Mutating a nanobody against a YubB ferredoxin-like domain-containing protein

The target, a YubB ferredoxin-like domain-containing protein: MSYEMPKLIRDDAQNAHTIIMGKRMDIICHKDFWEGSYFTEYFGKLDNGLLIQFYTDAENNIHWEFETEDIHKLFTFLGIKVEAKFEEGECDDCGFYEVTDFYLPSGENLYYESHFGNSNMPQCWTEFFEIAEEELAYRDY

The starting nanobody: QVQLVESGGGLVQAGGSLRLSCAASGFTRRPNKMYWYRQAPGKEREWVAAIYSPPSLTEYADSVKGRFTISRDNAKNTVYLQMNSLKPEDTAVYYCYVNEGRRYWGQGTQVTVSA

Computed backbone of the complex, before any changes:
């Protein structure tokens, strides 16, 4: 099964939307001026009042530029219940580190570990869709 | 040098109010998102609120929604947490946090809410 890359679809000056795996997400468009340039910022609104910042190309494709907290929000948006465990600290030899583990309904564990750059989090829309599709199929059974 | 400095903590009676401040310095540009976290004794650090570059775009943990208000002054690069209707369970060290390629934490400010 193949899903198209989410596109920003402008509704009016302050509002847009996108479709992620068939589900509509409303987007707030915020026009700002900073350091001599105008730009527009895009914020997806989730049902629980949380926000995801989106970045787009000139063709309005939404880029995959998400931190782990945003990936968690994307799963939650799709109705995939994820248990997230997060820790951070500093070790004598390695400096600052963080670890994030997602426990998905199917039993799959996604992780990000900053010290050695180890991660199996999705790194693009295609990888995210593959994981989410499997989890939605699991949930429905 | 990146630095986050919290202030405004103290002792207050239940039902009272406090306003916390976090002054950010040393960033090459205005942080896109600034957070408040808190940590009570014997508990894990928990997220409280966040504010985006547009100051009208805010997020709150369910436990504080309606009682706390996050705001920012972009000219001063400072974020605030107005805490109203304080409860003893709000007692914690409150931390300012920024993620701009690296994770930056302030030193924390103690808030103690007495019954």

The site is mostly β-strand, with a hydrophobic patch formed by the target's Phe43, Leu50 and Leu51. The binder covers it with Tyr52, Pro54, Leu57 and Glu59 from CDR2 and Trp47 from the framework. CDR1 meets acidic side chains, its Arg30 pairing with target Asp32 and its Lys33 and Tyr35 engaging target Glu69. Numbering runs sequentially along each chain and follows no antibody scheme.

All structures and binding outcomes here are computed predictions, not measurements. Each round mutates the template, meaning the best design so far, and is judged against it.

In round 1, the T28K/E59V change sharply decreases the binder's predicted affinity, leaving no reliable model of the complex. Binder Thr28 has no lasting contact to lose. Binder Glu59, however, lies against target Leu50 and Leu51, hydrogen-bonds to the Leu51 backbone and forms a salt bridge with target Lys73. A valine side chain can make neither polar interaction, so E59V is the likelier cause, though the pair is not separated.

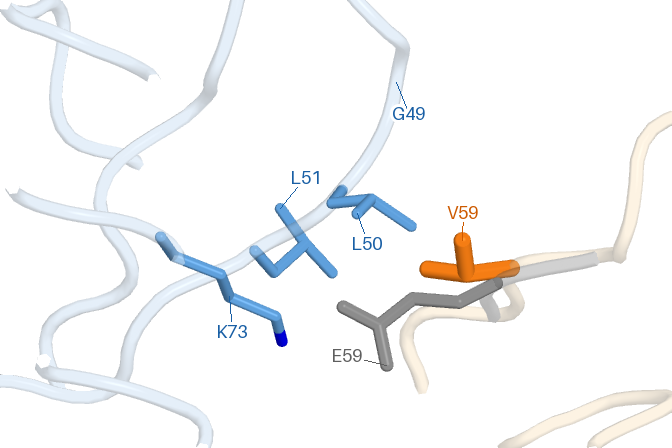
E59V laid onto the template's pose, with the old side chain gray, the new one orange and target Gly49, Leu50, Leu51 and Lys73 blue. Only one of the repeated predictions is pictured each time, with dashes for its possible hydrogen bonds; the description keeps to bonds found in a majority of the models.

With R29M/Y97H in round 2, predicted binding comes out stronger, and both mutations enter the template. Neither position, in CDR1 and CDR3 respectively, touches the target steadily before or after. Elsewhere, binder Lys33 swaps its salt bridge from target Glu69 to Asp70, binder Arg30 gains a hydrogen bond to the backbone of target Phe33, and framework Arg45 pairs with target Glu88. The benefit may be an indirect settling of the interface, and cannot be assigned to either mutation.

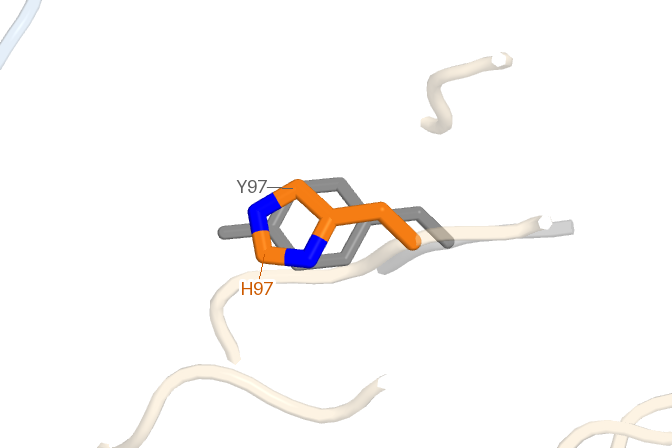
Y97H, with no target residue near enough to be drawn.

With L57D/R103Y in round 3, the binder is predicted to hold the target far less firmly and finds no convincing placement. In the template, binder Leu57 rests on target Phe43 and Leu51, where aspartate would put a charge against nonpolar surface. Arg103, in CDR3, pairs with target Glu69, hydrogen-bonds to Thr100 and lies along Phe86, Glu98 and Ser114, and tyrosine cannot keep that salt bridge. Either mutation could contribute.

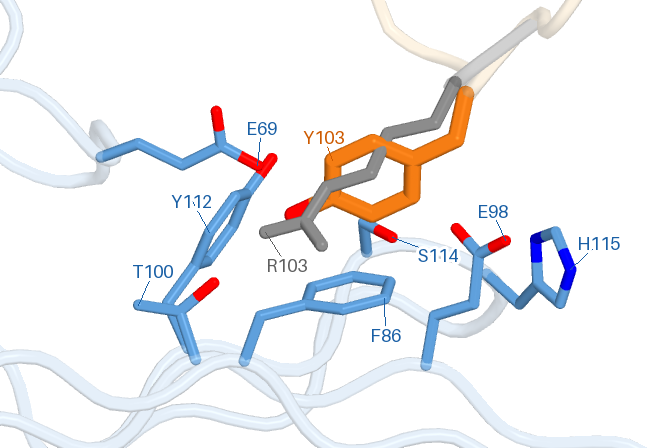
R103Y laid onto the template's pose, near target Glu69, Phe86, Glu98, Thr100 and Ser114.

Carrying Y35I/Y52S in round 4, the binder is expected to bind far worse than the template, and its position becomes uncertain. Binder Tyr35 only grazes target Asp70 at this stage. Binder Tyr52 covers target Phe43 and Leu51 and hydrogen-bonds to the Leu51 backbone and Lys73. Serine keeps a hydroxyl but lacks the ring and the reach, which plausibly makes it the costlier mutation.

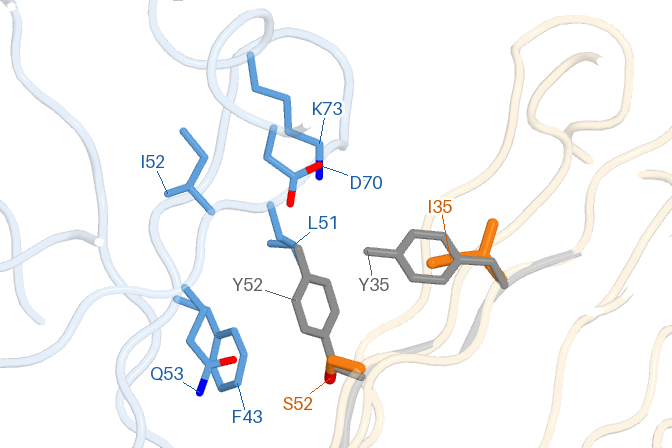
Y35I/Y52S laid onto the template's pose, with target Phe43, Leu51, Asp70 and Lys73.

In round 5, P54V decreases the computed affinity. Valine touches target His30 and Phe43 as the proline does, and binder Ser53 even gains a hydrogen bond to target Glu41, so the contacts do not explain the loss. Proline's restricted backbone may help hold CDR2 in shape.

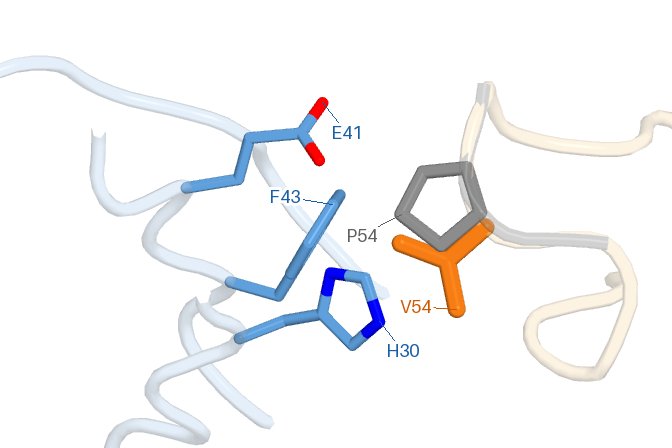
P54V beside target His30, Glu41 and Phe43.

With L57F in round 6, modelled binding comes out stronger than for the template. The phenylalanine keeps leucine's contacts with target Phe43 and Leu51 and extends to Ile28 and His30, suggesting that a broad, flat ring covers these strands more fully. Hydrogen bonds also appear from binder Tyr35 to target Asp70 and from binder Asn99 to target Tyr112, and framework Glu44 pairs with target Lys85. The template now carries R29M/L57F/Y97H.

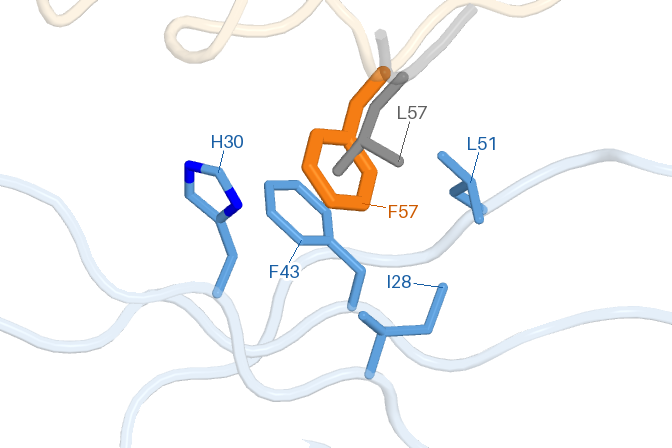
L57F with target Ile28, His30, Phe43 and Leu51.

With R103P in round 7, the binder is predicted to hold the target about as firmly, and the template stays. Proline makes no steady contact, giving up arginine's interactions with target Glu69, Phe86, Thr100 and Ser114, and the bridge from binder Glu44 to target Lys85 goes too. These contacts apparently add little net benefit, which points suspicion in round 3 toward L57D.

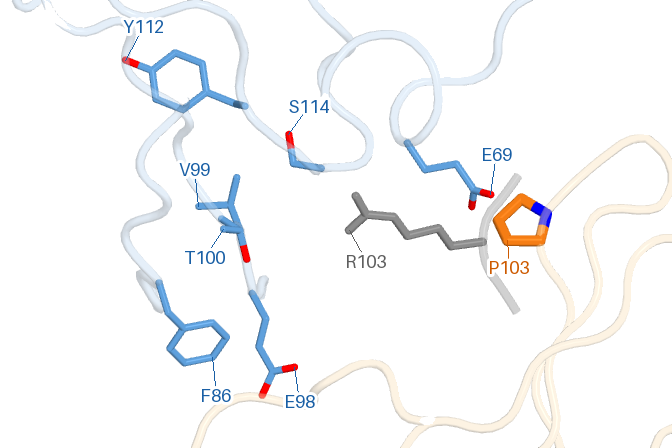
R103P with target Glu69, Phe86, Thr100 and Ser114.

Carrying K33V/F57P in round 8, the binder is expected to bind far worse, with no dependable pose. Valine removes the charge that binder Lys33 offers target Asp70. Proline takes away the ring lying across target Ile28, His30, Phe43 and Leu51, and may also distort CDR2. The damage cannot be divided between them.

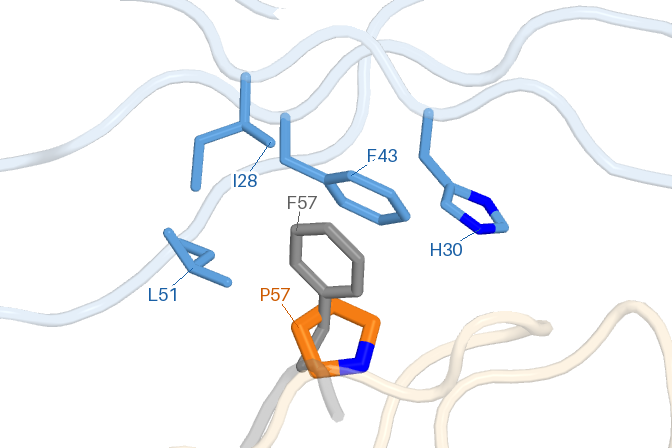
F57P with target Ile28, His30, Phe43 and Leu51.

In round 9, K33W alone greatly decreases predicted affinity, and the complex is again poorly defined. Binder Lys33 sits near the like charge of target Lys73, so a neutral replacement might seem attractive. The result suggests that its salt bridge to target Asp70 outweighs that repulsion, or that tryptophan is too bulky here.

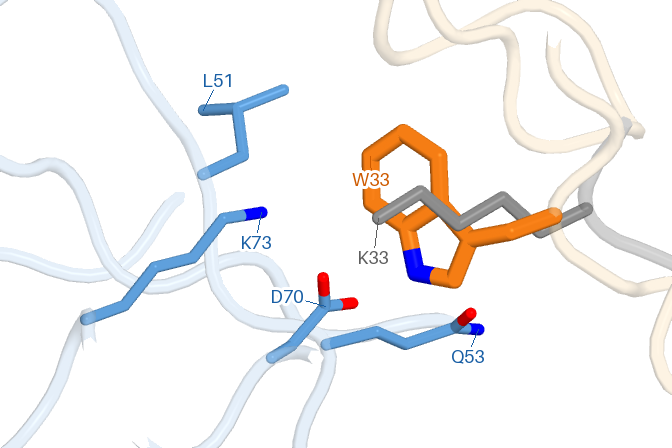
K33W laid onto the template's pose, among target Leu51, Gln53, Asp70 and Lys73.

With R103K in round 10, computed binding comes out about equal to the template's, and the mutation is not kept. Lysine retains the hydrogen bond to target Thr100 and lies against Glu98 and Ser114, but loses the Glu69 salt bridge and the Phe86 contact. As with proline, arginine's particular interactions look dispensable.

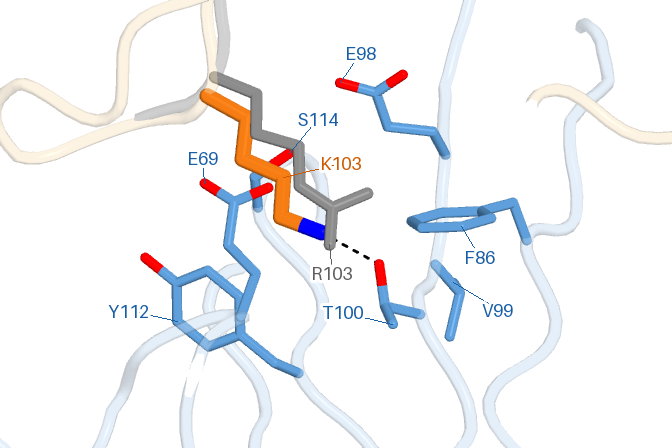
R103K with target Glu69, Phe86, Glu98, Thr100 and Ser114.

With E59W in round 11, the binder is predicted to hold the target far less firmly and cannot be placed reliably. This isolates binder position 59. Tryptophan might seem suited to target Leu50 and Leu51, but it cannot pair with Lys73, and its bulk could disrupt the hydrogen bond to the Leu51 backbone. Hydrophobic surface appears to be no substitute for glutamate's fit.

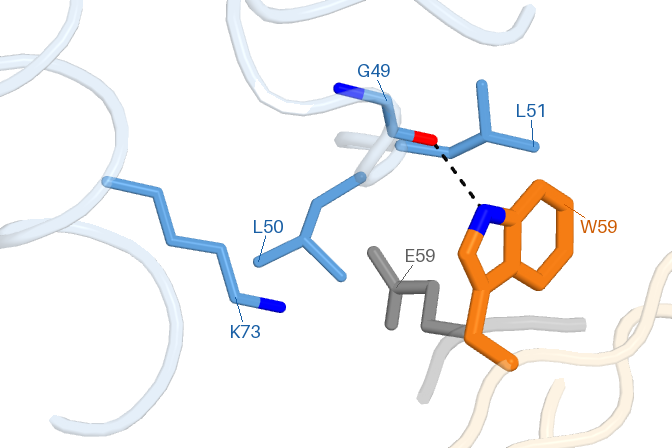
E59W with target Gly49, Leu50, Leu51 and Lys73.

Carrying P31F/R103Q in round 12, the binder is expected to bind much like the template, which is retained. In CDR1, Phe31 leans on target Trp34 as the proline does, while binder Gln103 makes no lasting contact. Binder Asn99 gains a hydrogen bond to target Glu67. Binder Arg30, Tyr35 and Glu44 lose their respective links to the target's Phe33 backbone, Asp70 and Lys85, so those links seem either minor or compensated.

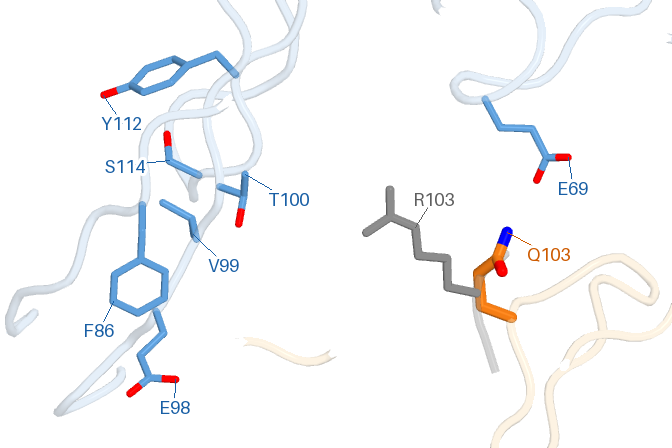
R103Q with target Glu69, Phe86, Thr100 and Ser114.

In round 13, E59Q/N99Y steeply decreases modelled affinity and leaves no trustworthy pose. Glutamine has nearly the shape of binder Glu59 but no charge, so the result would fit a need for the salt bridge to target Lys73. However, tyrosine also replaces the small CDR3 asparagine that hydrogen-bonds to target Tyr112, and crowding there is another possible cause.

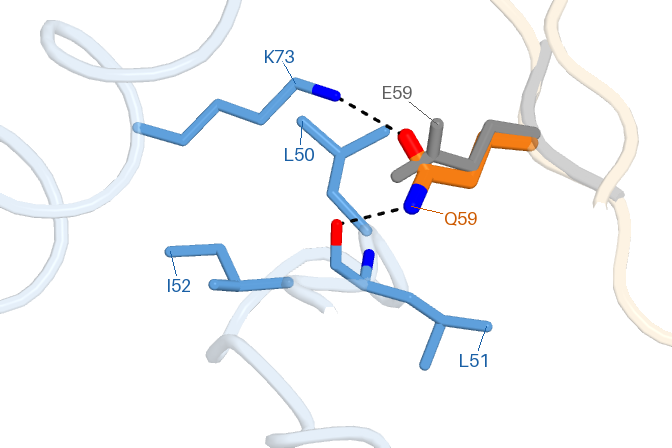
E59Q with target Leu50, Leu51, Ile52 and Lys73.

With Y52G/R103L in round 14, predicted binding comes out far weaker, without a well-defined complex. Glycine removes the binder side chain that covers target Phe43, Leu51 and Gln53, and may loosen CDR2. Leucine cannot pair with target Glu69, but binder position 103 has already tolerated that loss, so Y52G is the likelier culprit.

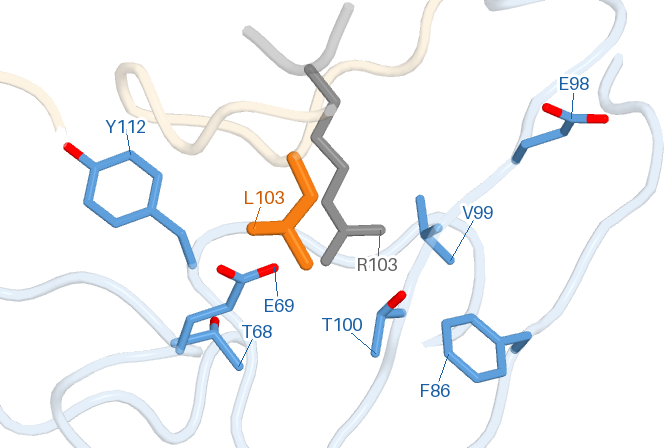
R103L with target Glu69, Phe86, Glu98 and Thr100.

With Y35I/Y52I in round 15, the binder is expected to hold the target much less firmly, and its placement is unresolved. Isoleucine is hydrophobic, but branched and without a hydroxyl. At binder position 35 it cannot keep the hydrogen bond to target Asp70, and at 52 it probably reproduces neither the flat packing nor the bond to the target's Leu51 backbone. Neither mutation is tested alone.

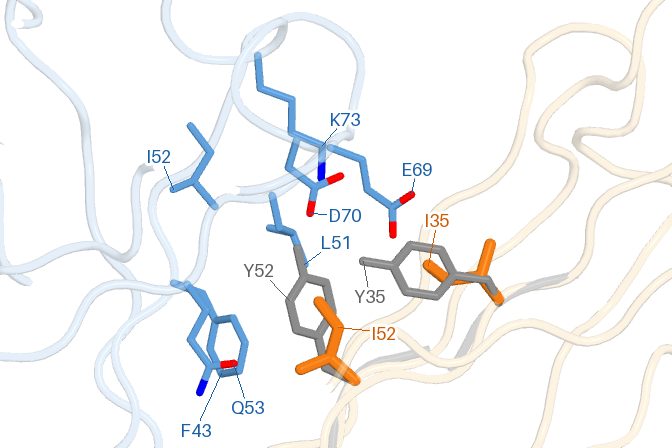
Y35I/Y52I laid onto the template's pose, with target Phe43, Leu51, Gln53 and Asp70.

Carrying R30Y/Y52W in round 16, the binder is predicted to bind far worse than the template, though here the new contacts can be read. Binder Tyr30 still touches target Trp34 but loses the Asp32 salt bridge and the hydrogen bond to the Phe33 backbone. Binder Trp52 still covers target Phe43, Leu51 and Gln53 but loses the bond to the Leu51 backbone. Binder Pro31 also leaves target Trp34, and binder Tyr35 loses its bond to target Asp70. With packing preserved at both mutated positions, the lost polar interactions are a plausible explanation.

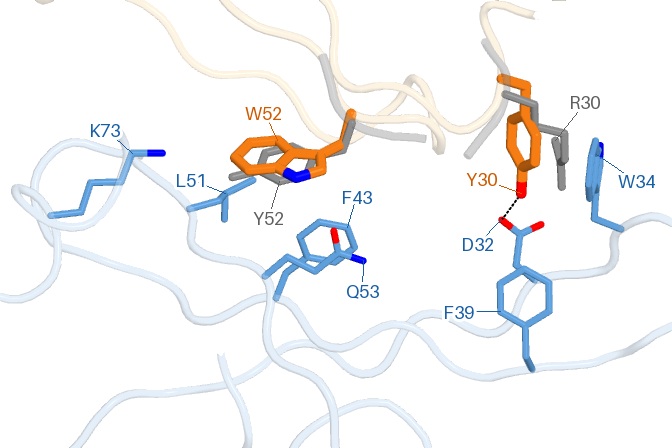
R30Y/Y52W with target Asp32, Trp34, Phe43, Leu51 and Gln53.

The best design is the round 6 template, R29M/L57F/Y97H, which has a confidently modelled interface and is predicted to bind far better than the start. Its sequence: QVQLVESGGGLVQAGGSLRLSCAASGFTMRPNKMYWYRQAPGKEREWVAAIYSPPSFTEYADSVKGRFTISRDNAKNTVYLQMNSLKPEDTAVYYCHVNEGRRYWGQGTQVTVSA

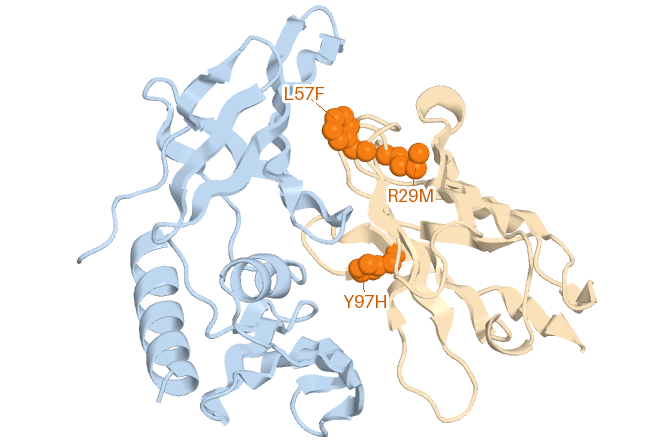
The whole final complex, with the target pale blue, the binder pale orange and the side chains that differ from the start as orange spheres.

The predictions favor a binder whose CDR2 covers target Phe43 and Leu51 while satisfying the polar groups beside them. That means phenylalanine at binder position 57, reaching to target Ile28 and His30, proline at binder 54, and glutamate at binder 59, engaging the target's Leu51 backbone and Lys73. Tyrosine at binder 52 supplies both a ring and a hydrogen bond, and every variant replacing it fares far worse, though always alongside another mutation.

In CDR1, the predictions favor positive charges facing the target's acids: Lys33 for target Asp70 and, less certainly, Arg30 for target Asp32. Binder Met29 and His97 are favored as a pair, and in the final model His97 hydrogen-bonds to target Glu69, a contact not seen when it first enters. Binder position 103 accepts proline, lysine or glutamine despite arginine's extensive contacts, and position 31 appears to accept phenylalanine. The changes to avoid are tryptophan at binder 33 or 59, valine at 54, probably an acid or proline at 57, and, more broadly, trading the salt bridges and hydrogen bonds around the hydrophobic patch for nonpolar bulk.